# Nanobody contacts on a Sphingopyxis polyketide cyclase

Target, a polyketide cyclase from Sphingopyxis: MEFEREHDLPYSPEQIWAVLGDFENHRIWNPYVRIERLAEDPIAIRYSMRMDPNKPKFLEVSATVLSARSGEELILDVKPSFILQFEESYILTRTPEGTKFLHRYRCRGPFAWLRLPGIQTSFQRMLASIDGILLSYLKSKYSKPQSPPRRPKSKFKGGRR

Starting nanobody binder: QVQLVESGGGLVQAGGSLRLSCAASGSILELVFVGWYRQAPGKQREVVATSWDDGNIHYADSVKGRFTISRDNDKNTVDLQMNNLKPEDTADYYCRAIIKNRRRNYRLYWGQGTQVTVSS

This is the structural model for those sequences.
């Protein structure tokens, strides 16, 4: 059972990765998910999740980083229970206009096999909401274009006008 | 199906050396991450040494300078050379790997472990 959204974003893969790869900062923009590195183990994380962002409680789950390739992909294996497990993927592909951004949940386990409508609706709603908030956060973070270093203006066209 | 099989454990005197090997078999496109972990009796499992496919290597402070992780992507093997062994290195040693299979699917595997005993 798989849910995904794709967006064409006007940000470079490096700009998007500066947000996705900063795990401790997920709590700033992501109302559903918090990520904490576990010391000493480079693939072990604590993945805190909630399905309702208006409720204060999170479910803390041990999770694994399957891939963290800067500017390319972030893939997490999350096992909140023995009956439902999921892989969360962020895949970044460079385009002339910026980045093709793919966000995917791939669900496994007996509960995913049953294809219960409540679970499908919840994952689809969460995916859409996370992406919407991420896009708003990126817009706020990069609202001014990164200017090149100032150079002396050319004599004719770059006068002090 | 992918399997991880450890070998090279055993009994060794303090100051001695052992070489552990982990072989990954099955339908493997890429060996993305490999790590050696250990668990002493009554202790929590801890990371010993890790290697990513980009060449990033990390060692626990307790083994730095004594242990060396190496990998052979053509054979899908990873070795842990353990030198100057101490009694506190006594533990079950586990190989752990993230493997990309033919479907570009990432899966996490544990080996069954190999026992290392260092006598004083």
């Amino acid at each position: 059972m798989e849910f995904e959204r794709e967006h064409d974003l006007p940000y470079s893969p490096e700009q998007i990765w500066a947000v996705l790869g900063d795990f401790e900062n997920h709590r700033i923009w992501n109302p559903y998910v918090r990520i904490e590195r576990l010391a000493e183990d480079p693939i072990a994380i604590r993945y805190s999740m909630r399905m309702d962002p208006n409720k204060p409680k999170f479910l803390e789950v041990s999770a694994t980083v399957l891939s963290a390739r800067s500017g390319e992909e972030l893939i997490l294996d999350v096992k909140p229970s023995f009956i439902l497990q999921f892989e969360e993927s962020y895949i970044l592909t460079r385009t002339p206009e910026g980045t093709k951004f793919l966000h995917r949940y791939r669900c496994r386990g007996p509960f995913a096999w049953l294809r219960l409508p409540g679970i499908q609706t919840s994952f689809q709603r969460m995916l859409a909401s996370i992406d919407g908030i991420l896009l708003s956060y990126l817009k706020s973070k990069y609202s001014k274009p990164q200017s090149p270093p100032r150079r002396p203006k050319s004599k004719f066209k770059g006068g002090r006008r | 199906q992918v399997q991880l099989v450890e070998s090279g454990g055993g009994l060794v005197q303090a100051g001695g050396s052992l070489r552990l090997s982990c072989a990954a078999s099955g339908s493997i496109l890429e060996l993305v991450f490999v790590g050696w972990y250990r668990q002493a009796p009554g202790k929590q499992r801890e990371v010993v040494a890790t290697s990513w496919d980009d060449g990033n290597i990390h060692y626990a402070d307790s083994v730095k300078g004594r242990f060396t992780i190496s990998r052979d992507n053509d054979k899908n093997t990873v070795d842990l050379q353990m030198n100057n062994l101490k009694p506190e290195d006594t533990a079950d040693y586990y190989c752990r790997a993230i493997i990309k299979n033919r479907r570009r699917n990432y899966r996490l595997y544990w080996g069954q472990g190999t026992q290392v005993t260092v006598s004083s």

The site combines a target loop, Glu40 to Ile43, with strands carrying hydrophobic Leu66 and Ile75 among polar Thr64, Ser67, Arg69, Glu73 and Arg106. Residues are numbered sequentially along each chain, without an antibody numbering scheme.

All structures, gains, losses and unchanged outcomes here are computed estimates, not measurements. Each mutant carries edits to the binder and is compared with the parent sequence, the best design up to that point.

## CDR1 and CDR3 against the target's strands and loop

What happens with p.Glu30Gln in CDR1 and p.Tyr106Trp in CDR3?

Result: The predicted effect is negative. Binder Glu30 forms a salt bridge with target Arg69, which neutral Gln30 only grazes. Binder Tyr106 rests against target Leu66, Ser67 and Ile75 and hydrogen-bonds to Glu73, whereas tryptophan keeps only Leu66. The larger ring, lacking a hydroxyl, may suit this mixed surface poorly.

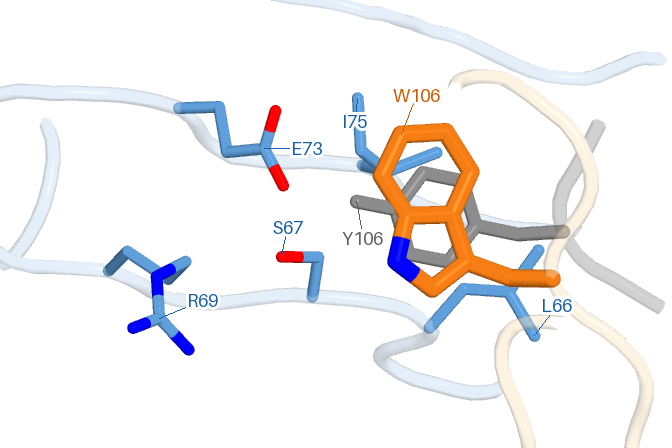
The p.Tyr106Trp edit, old side chain gray and new orange, with target Leu66, Ser67, Glu73 and Ile75 in blue. Only one of the repeated predictions is pictured each time, with dashes for its possible hydrogen bonds; the text follows the consensus of the predictions, so the two can differ.

How do p.Glu30Arg, p.Ile98Leu and p.Tyr106Glu fare together?

Result: Their predicted effect is strongly negative, and the mutant cannot be placed reliably. In the parent sequence, CDR3 Ile98 lies against target Ile43 and Leu66. Leucine shifts the side chain's branch point, while binder Glu106 might repel target Glu73.

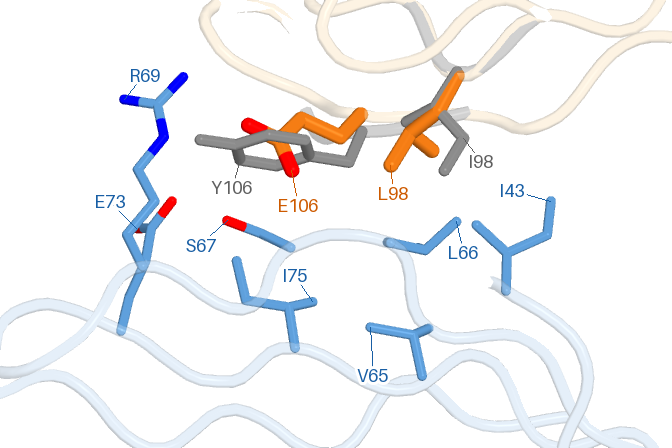
The p.Tyr106Glu and p.Ile98Leu edits overlaid on the parent's pose, with target Ile43, Leu66 and Glu73.

What follows from p.Glu30Tyr, p.Lys100Glu and p.Tyr106Val?

Result: This mutant has a negative predicted effect. CDR3 Lys100 sits near the like-charged target Arg69, and its replacement finds no lasting partner. Binder Tyr30 forfeits the salt bridge, and the small Val106 reaches only target Leu66. Binder Asn105 also loses its hydrogen bond to target Arg106, while binder Arg107 presses against target Arg108, bringing positive charges together.

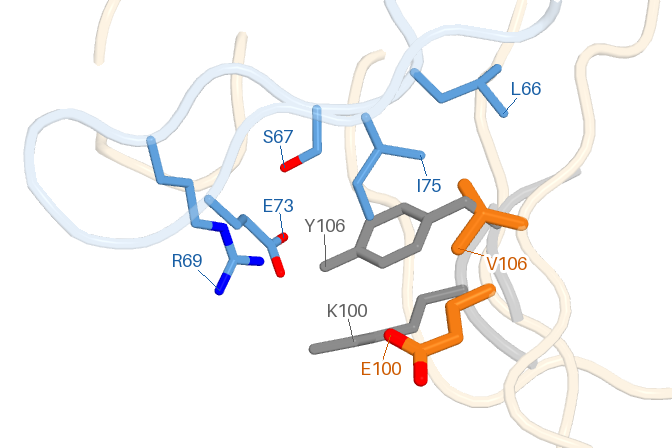
The p.Tyr106Val and p.Lys100Glu edits with target Leu66, Arg69 and Glu73.

What do p.Phe33Trp, p.Arg96Trp and p.Tyr106Leu do?

Result: The predicted effect is sharply negative, with no dependable pose. In the parent sequence, CDR1 Phe33 covers target Pro42 and Ile43, and CDR3 Arg96 touches target Ile43 and forms a salt bridge with Asp41. The tryptophans may crowd this loop, although losing binder Tyr106 could also be responsible.

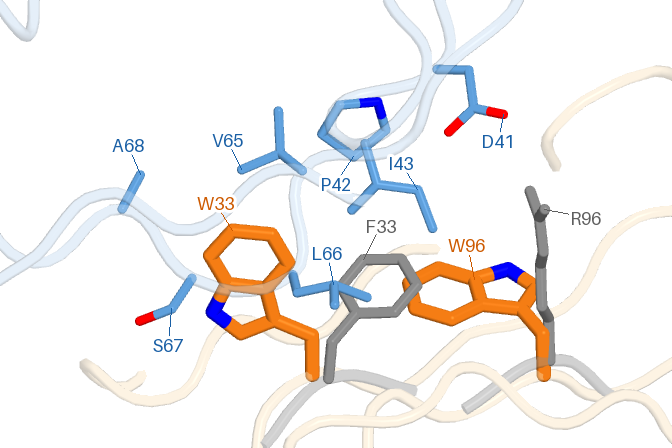
The p.Phe33Trp and p.Arg96Trp edits overlaid on the parent's pose, with target Asp41, Pro42 and Ile43.

## Along CDR3 and its neighbours

How does the binder respond to p.Arg102Ser and p.Asn105Arg?

Result: The predicted effect is neutral, so the parent sequence stays. Binder position 102 has no persistent contact with either side chain. At binder position 105, a hydrogen bond to target Arg106 gives way to packing between arginines, where added contact may offset repulsion.

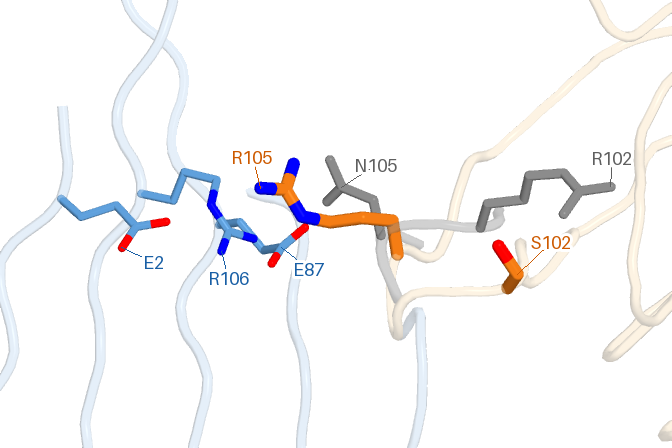
The p.Asn105Arg and p.Arg102Ser edits with target Glu2, Glu87 and Arg106.

What comes of pairing p.Val32Phe with p.Ile98Met?

Result: A strongly negative effect is predicted, and the binder's placement is uncertain. CDR1 Val32 only skims target Leu66 and Arg69, but that need not mean there is room for a ring. Flexible methionine may also fit less well than isoleucine against target Ile43 and Leu66.

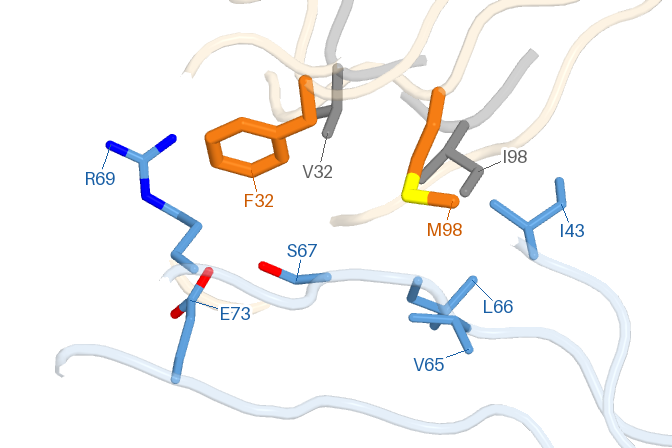
The p.Ile98Met and p.Val32Phe edits with target Ile43, Leu66 and Arg69.

Where do p.Phe33Tyr, p.Arg104Gly and p.Leu108Gln leave the design?

Result: The prediction is essentially unchanged, and the edits are not kept. CDR3 Leu108 contacts target Thr64; glutamine preserves this, adds target Leu66 and hydrogen-bonds to Asp77. Binder Tyr33 retains target Ile43 but loses Pro42, and binder position 104 has no stable contact before or after. Gains and losses may cancel.

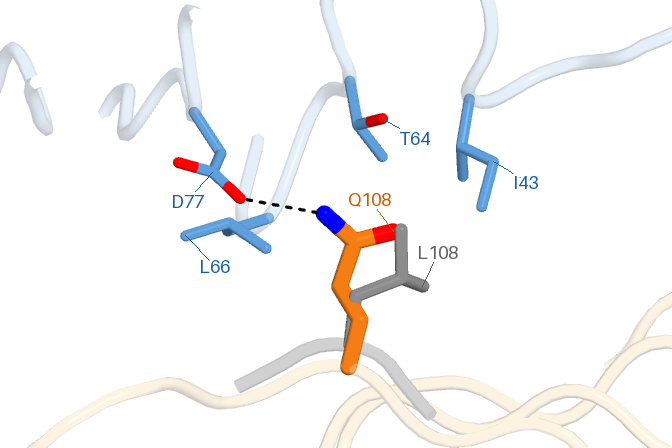
The p.Leu108Gln edit with target Thr64, Leu66 and Asp77.

What is the effect of p.Thr50Asp with p.Ile98Phe?

Result: It is predicted to be strongly negative, and no trustworthy pose emerges. CDR2 Thr50 sits against target Pro42, so aspartate could bring a negative charge near target Glu40 and Asp41. Phenylalanine may be too bulky for binder position 98.

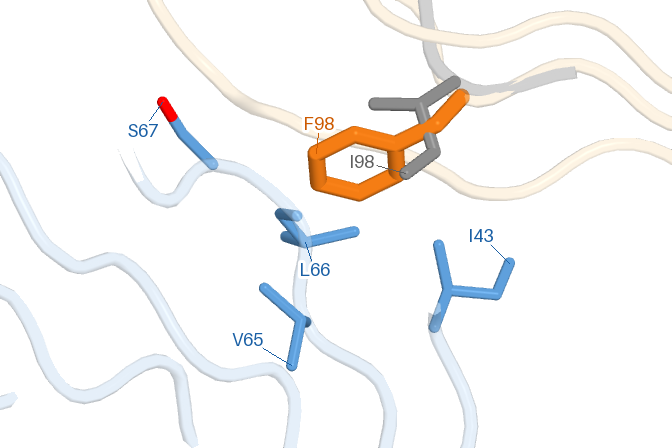
The p.Ile98Phe edit overlaid on the parent's pose, with target Ile43, Val65 and Leu66.

How does a mutant with p.Glu30Arg and p.Ile98Thr compare?

Result: The predicted effect is positive, and this mutant becomes the parent sequence. Binder Arg30 forms a salt bridge with target Glu73, despite lying near the positive Arg69. The smaller binder Thr98 keeps target Leu66 and releases Ile43, which binder Leu108 now touches. Binder Val32 also settles against target Ser67. Since p.Glu30Arg appeared in an earlier, strongly negative mutant, its companion edits probably caused that loss.

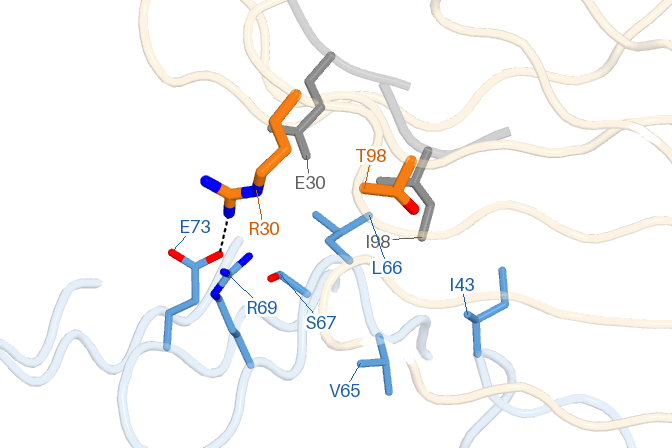
The p.Ile98Thr and p.Glu30Arg edits with target Ile43, Leu66, Arg69 and Glu73.

## Around target Glu73 and Ile43

What happens when this parent sequence receives p.Phe33Leu and p.Tyr106Asp?

Result: The predicted effect is strongly negative, leaving the pose unresolved. Both edits remove aromatic rings. Binder Leu33 may cover target Pro42 and Ile43 less well, and aspartate would offer little packing while placing an acid near target Glu73.

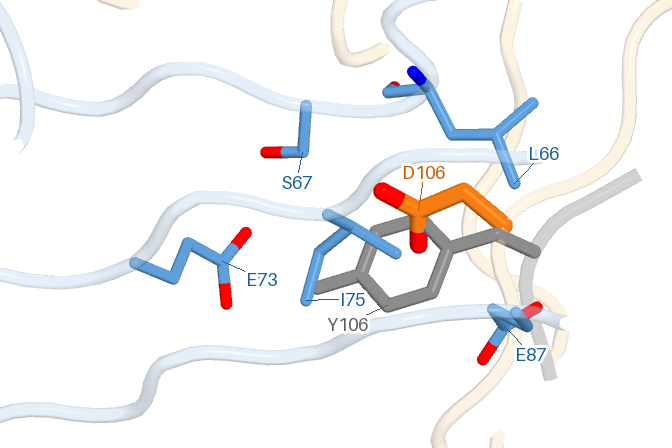
The p.Tyr106Asp edit overlaid on the parent's pose, with target Leu66, Glu73 and Ile75.

What about p.Arg30Lys, p.Arg96Ser and p.Tyr106Phe?

Result: Together they have a large negative predicted effect, without a reliable pose. Lysine preserves the charge facing target Glu73, but phenylalanine lacks the hydroxyl to hydrogen-bond with it, and serine cannot form a salt bridge with target Asp41. Any of these edits could contribute.

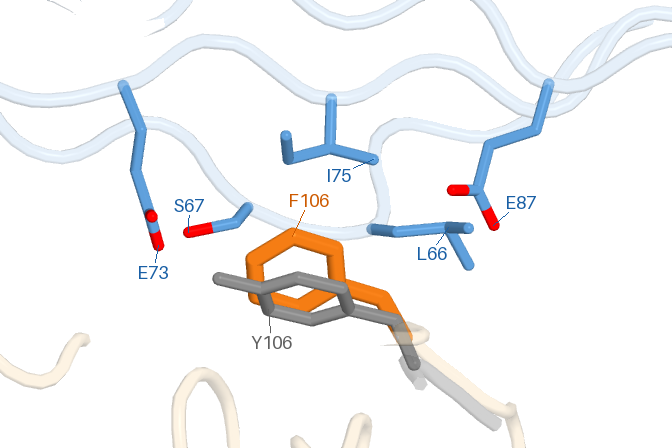
The p.Tyr106Phe edit overlaid on the parent's pose, with target Leu66, Ser67 and Glu73.

## Target Thr64 to Arg69 and the surrounding surface

How do p.Asp54Ser, p.Asn105Tyr and p.Leu108Gln affect the design?

Result: A positive effect is predicted, and these edits join the parent sequence. CDR2 Asp54 only brushes target Ala68, whereas Ser54 lies against target Arg69. Binder Tyr105 replaces a hydrogen bond to target Arg106 with packing. Where binder Leu108 touched target Ile43 and Thr64, glutamine hydrogen-bonds to Thr64 and the Val65 backbone and contacts Leu66.

Elsewhere, binder Thr98 gains a hydrogen bond to the target Leu66 backbone, and binder Trp52 reaches target Pro42. These gains apparently outweigh the loss of binder Arg96's salt bridge and the approach of binder Asp61 to the like-charged target Glu40. Binder Gln108 also appeared in a neutral mutant, so it cannot take sole credit.

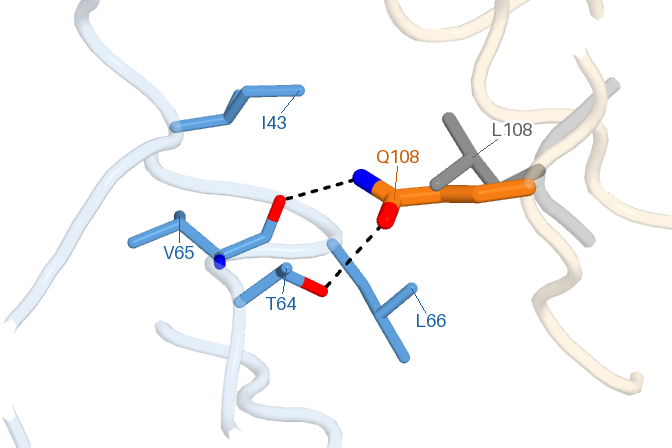
The p.Leu108Gln edit with target Ile43, Thr64, Val65 and Leu66.

What do p.Phe33Trp and p.Thr98Met bring?

Result: The predicted effect is steeply negative. Binder Trp33 keeps target Ile43 but loses Pro42. Binder Met98 still touches target Leu66, without the backbone hydrogen bond. Binder Gln108 lets go of target Val65 and Leu66, and binder Tyr105 leaves target Arg106. The salt bridge from binder Arg96 to target Asp41 returns but evidently does not compensate.

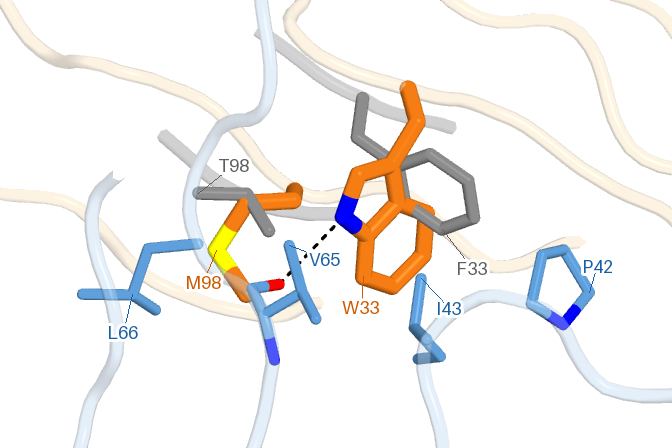
The p.Thr98Met and p.Phe33Trp edits with target Pro42, Ile43 and Leu66.

How do the adjacent CDR3 edits p.Arg107Tyr and p.Gln108Tyr perform?

Result: Their predicted effect is strongly negative, and the complex cannot be modelled with confidence. Replacing binder Arg107 removes a positive charge near target Arg108. However, a rigid ring at binder position 108 probably cannot reproduce glutamine's hydrogen bonds to target Thr64 and Val65.

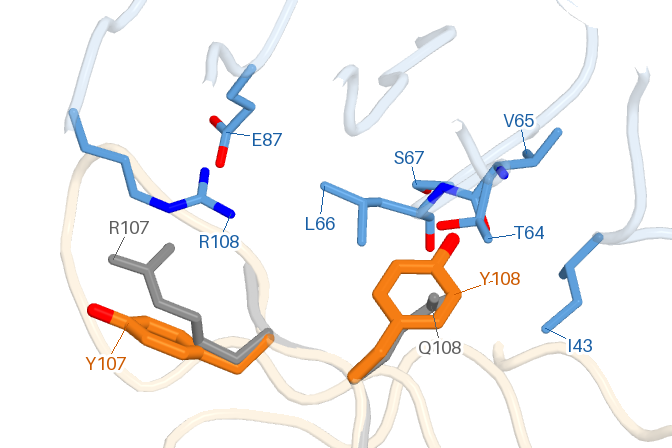
The p.Gln108Tyr and p.Arg107Tyr edits overlaid on the parent's pose, with target Thr64, Val65 and Arg108.

What is the outcome of p.Arg30Leu with p.Tyr106Ser?

Result: A large negative effect is predicted. Binder Leu30 loses the salt bridge to target Glu73 and scarcely reaches Arg69. Binder Ser106 keeps a hydroxyl but seems too short, making only glancing contact with target Leu66, Ile75 and Glu87. Binder Lys100 picks up a salt bridge to target Glu73, while also approaching the positive Arg69.

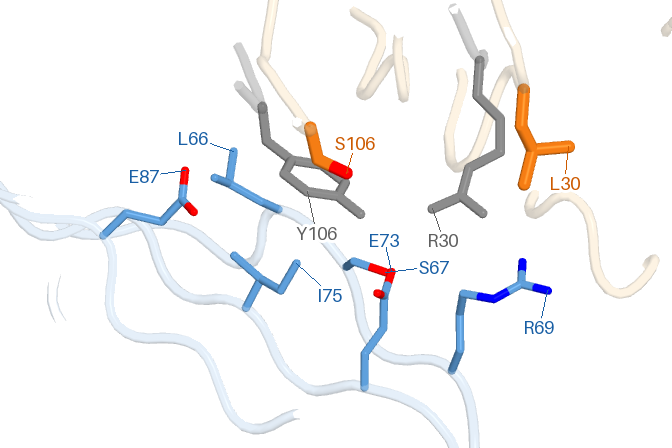
The p.Tyr106Ser and p.Arg30Leu edits with target Leu66, Arg69, Glu73 and Ile75.

What follows from p.Phe33Tyr, p.Thr98Ile and p.Asn101Asp?

Result: The predicted effect is negative. Binder Ile98 regains target Ile43 but cannot hydrogen-bond through its side chain to the Leu66 backbone. Binder Tyr33 and Trp52 both lose target Pro42, and binder Gln108 loses its bond to target Val65. CDR3 position 101 remains without a steady partner. Binder Arg96 recovers its salt bridge and Asp61 is no longer near target Glu40, which suggests that charge pairing here matters less than the lost packing and hydrogen bonds.

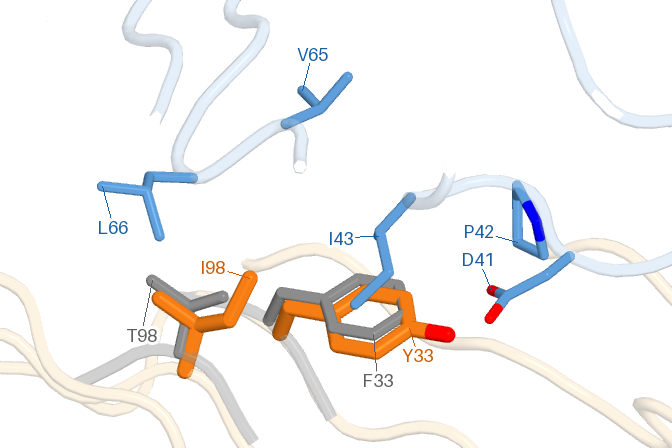
The p.Thr98Ile and p.Phe33Tyr edits with target Pro42, Ile43, Val65 and Leu66.

## The whole interface

The best design carries p.Glu30Arg, p.Asp54Ser, p.Ile98Thr, p.Asn105Tyr and p.Leu108Gln. Relative to the start, the predicted effect is strongly positive, and the interface is modelled with confidence.

Final nanobody: QVQLVESGGGLVQAGGSLRLSCAASGSILRLVFVGWYRQAPGKQREVVATSWDSGNIHYADSVKGRFTISRDNDKNTVDLQMNNLKPEDTADYYCRATIKNRRRYYRQYWGQGTQVTVSS

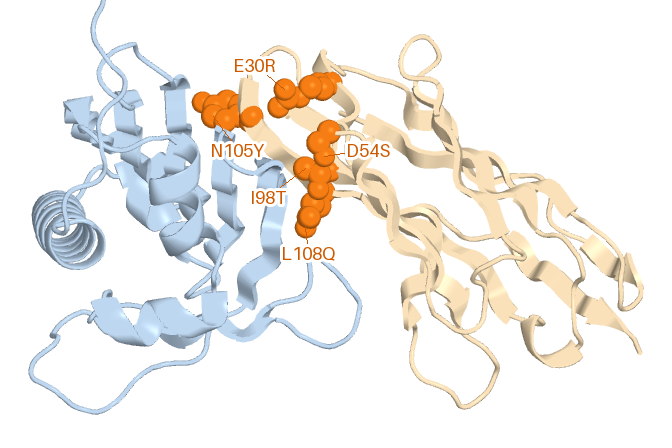
The final complex, target pale blue and binder pale orange, with side chains that differ from the start as orange spheres.

Because the edits always come in groups, preferences at single positions are inferences. On the strands, the predictions favor tyrosine at binder position 106, its ring against target Leu66, Ser67 and Ile75 and its hydroxyl available to Glu73. They also favor side chains that hydrogen-bond to the target backbone: a small, beta-branched threonine at binder position 98 and a glutamine at 108. Around these, binder Arg30 pairs with target Glu73, a small binder Ser54 meets target Arg69, and an aromatic binder Tyr105 lies against target Arg106.

On the target loop, the predictions favor binder Phe33 and Trp52 covering Pro42 and Ile43, with the unedited framework Tyr37 hydrogen-bonding to target Asp41. A salt bridge to that aspartate appears dispensable. They argue against replacing binder Tyr106, putting leucine, methionine or phenylalanine at binder position 98, or introducing tryptophan at 33. With less evidence, they also disfavor rings at binder positions 32 and 108 and an acid at 50.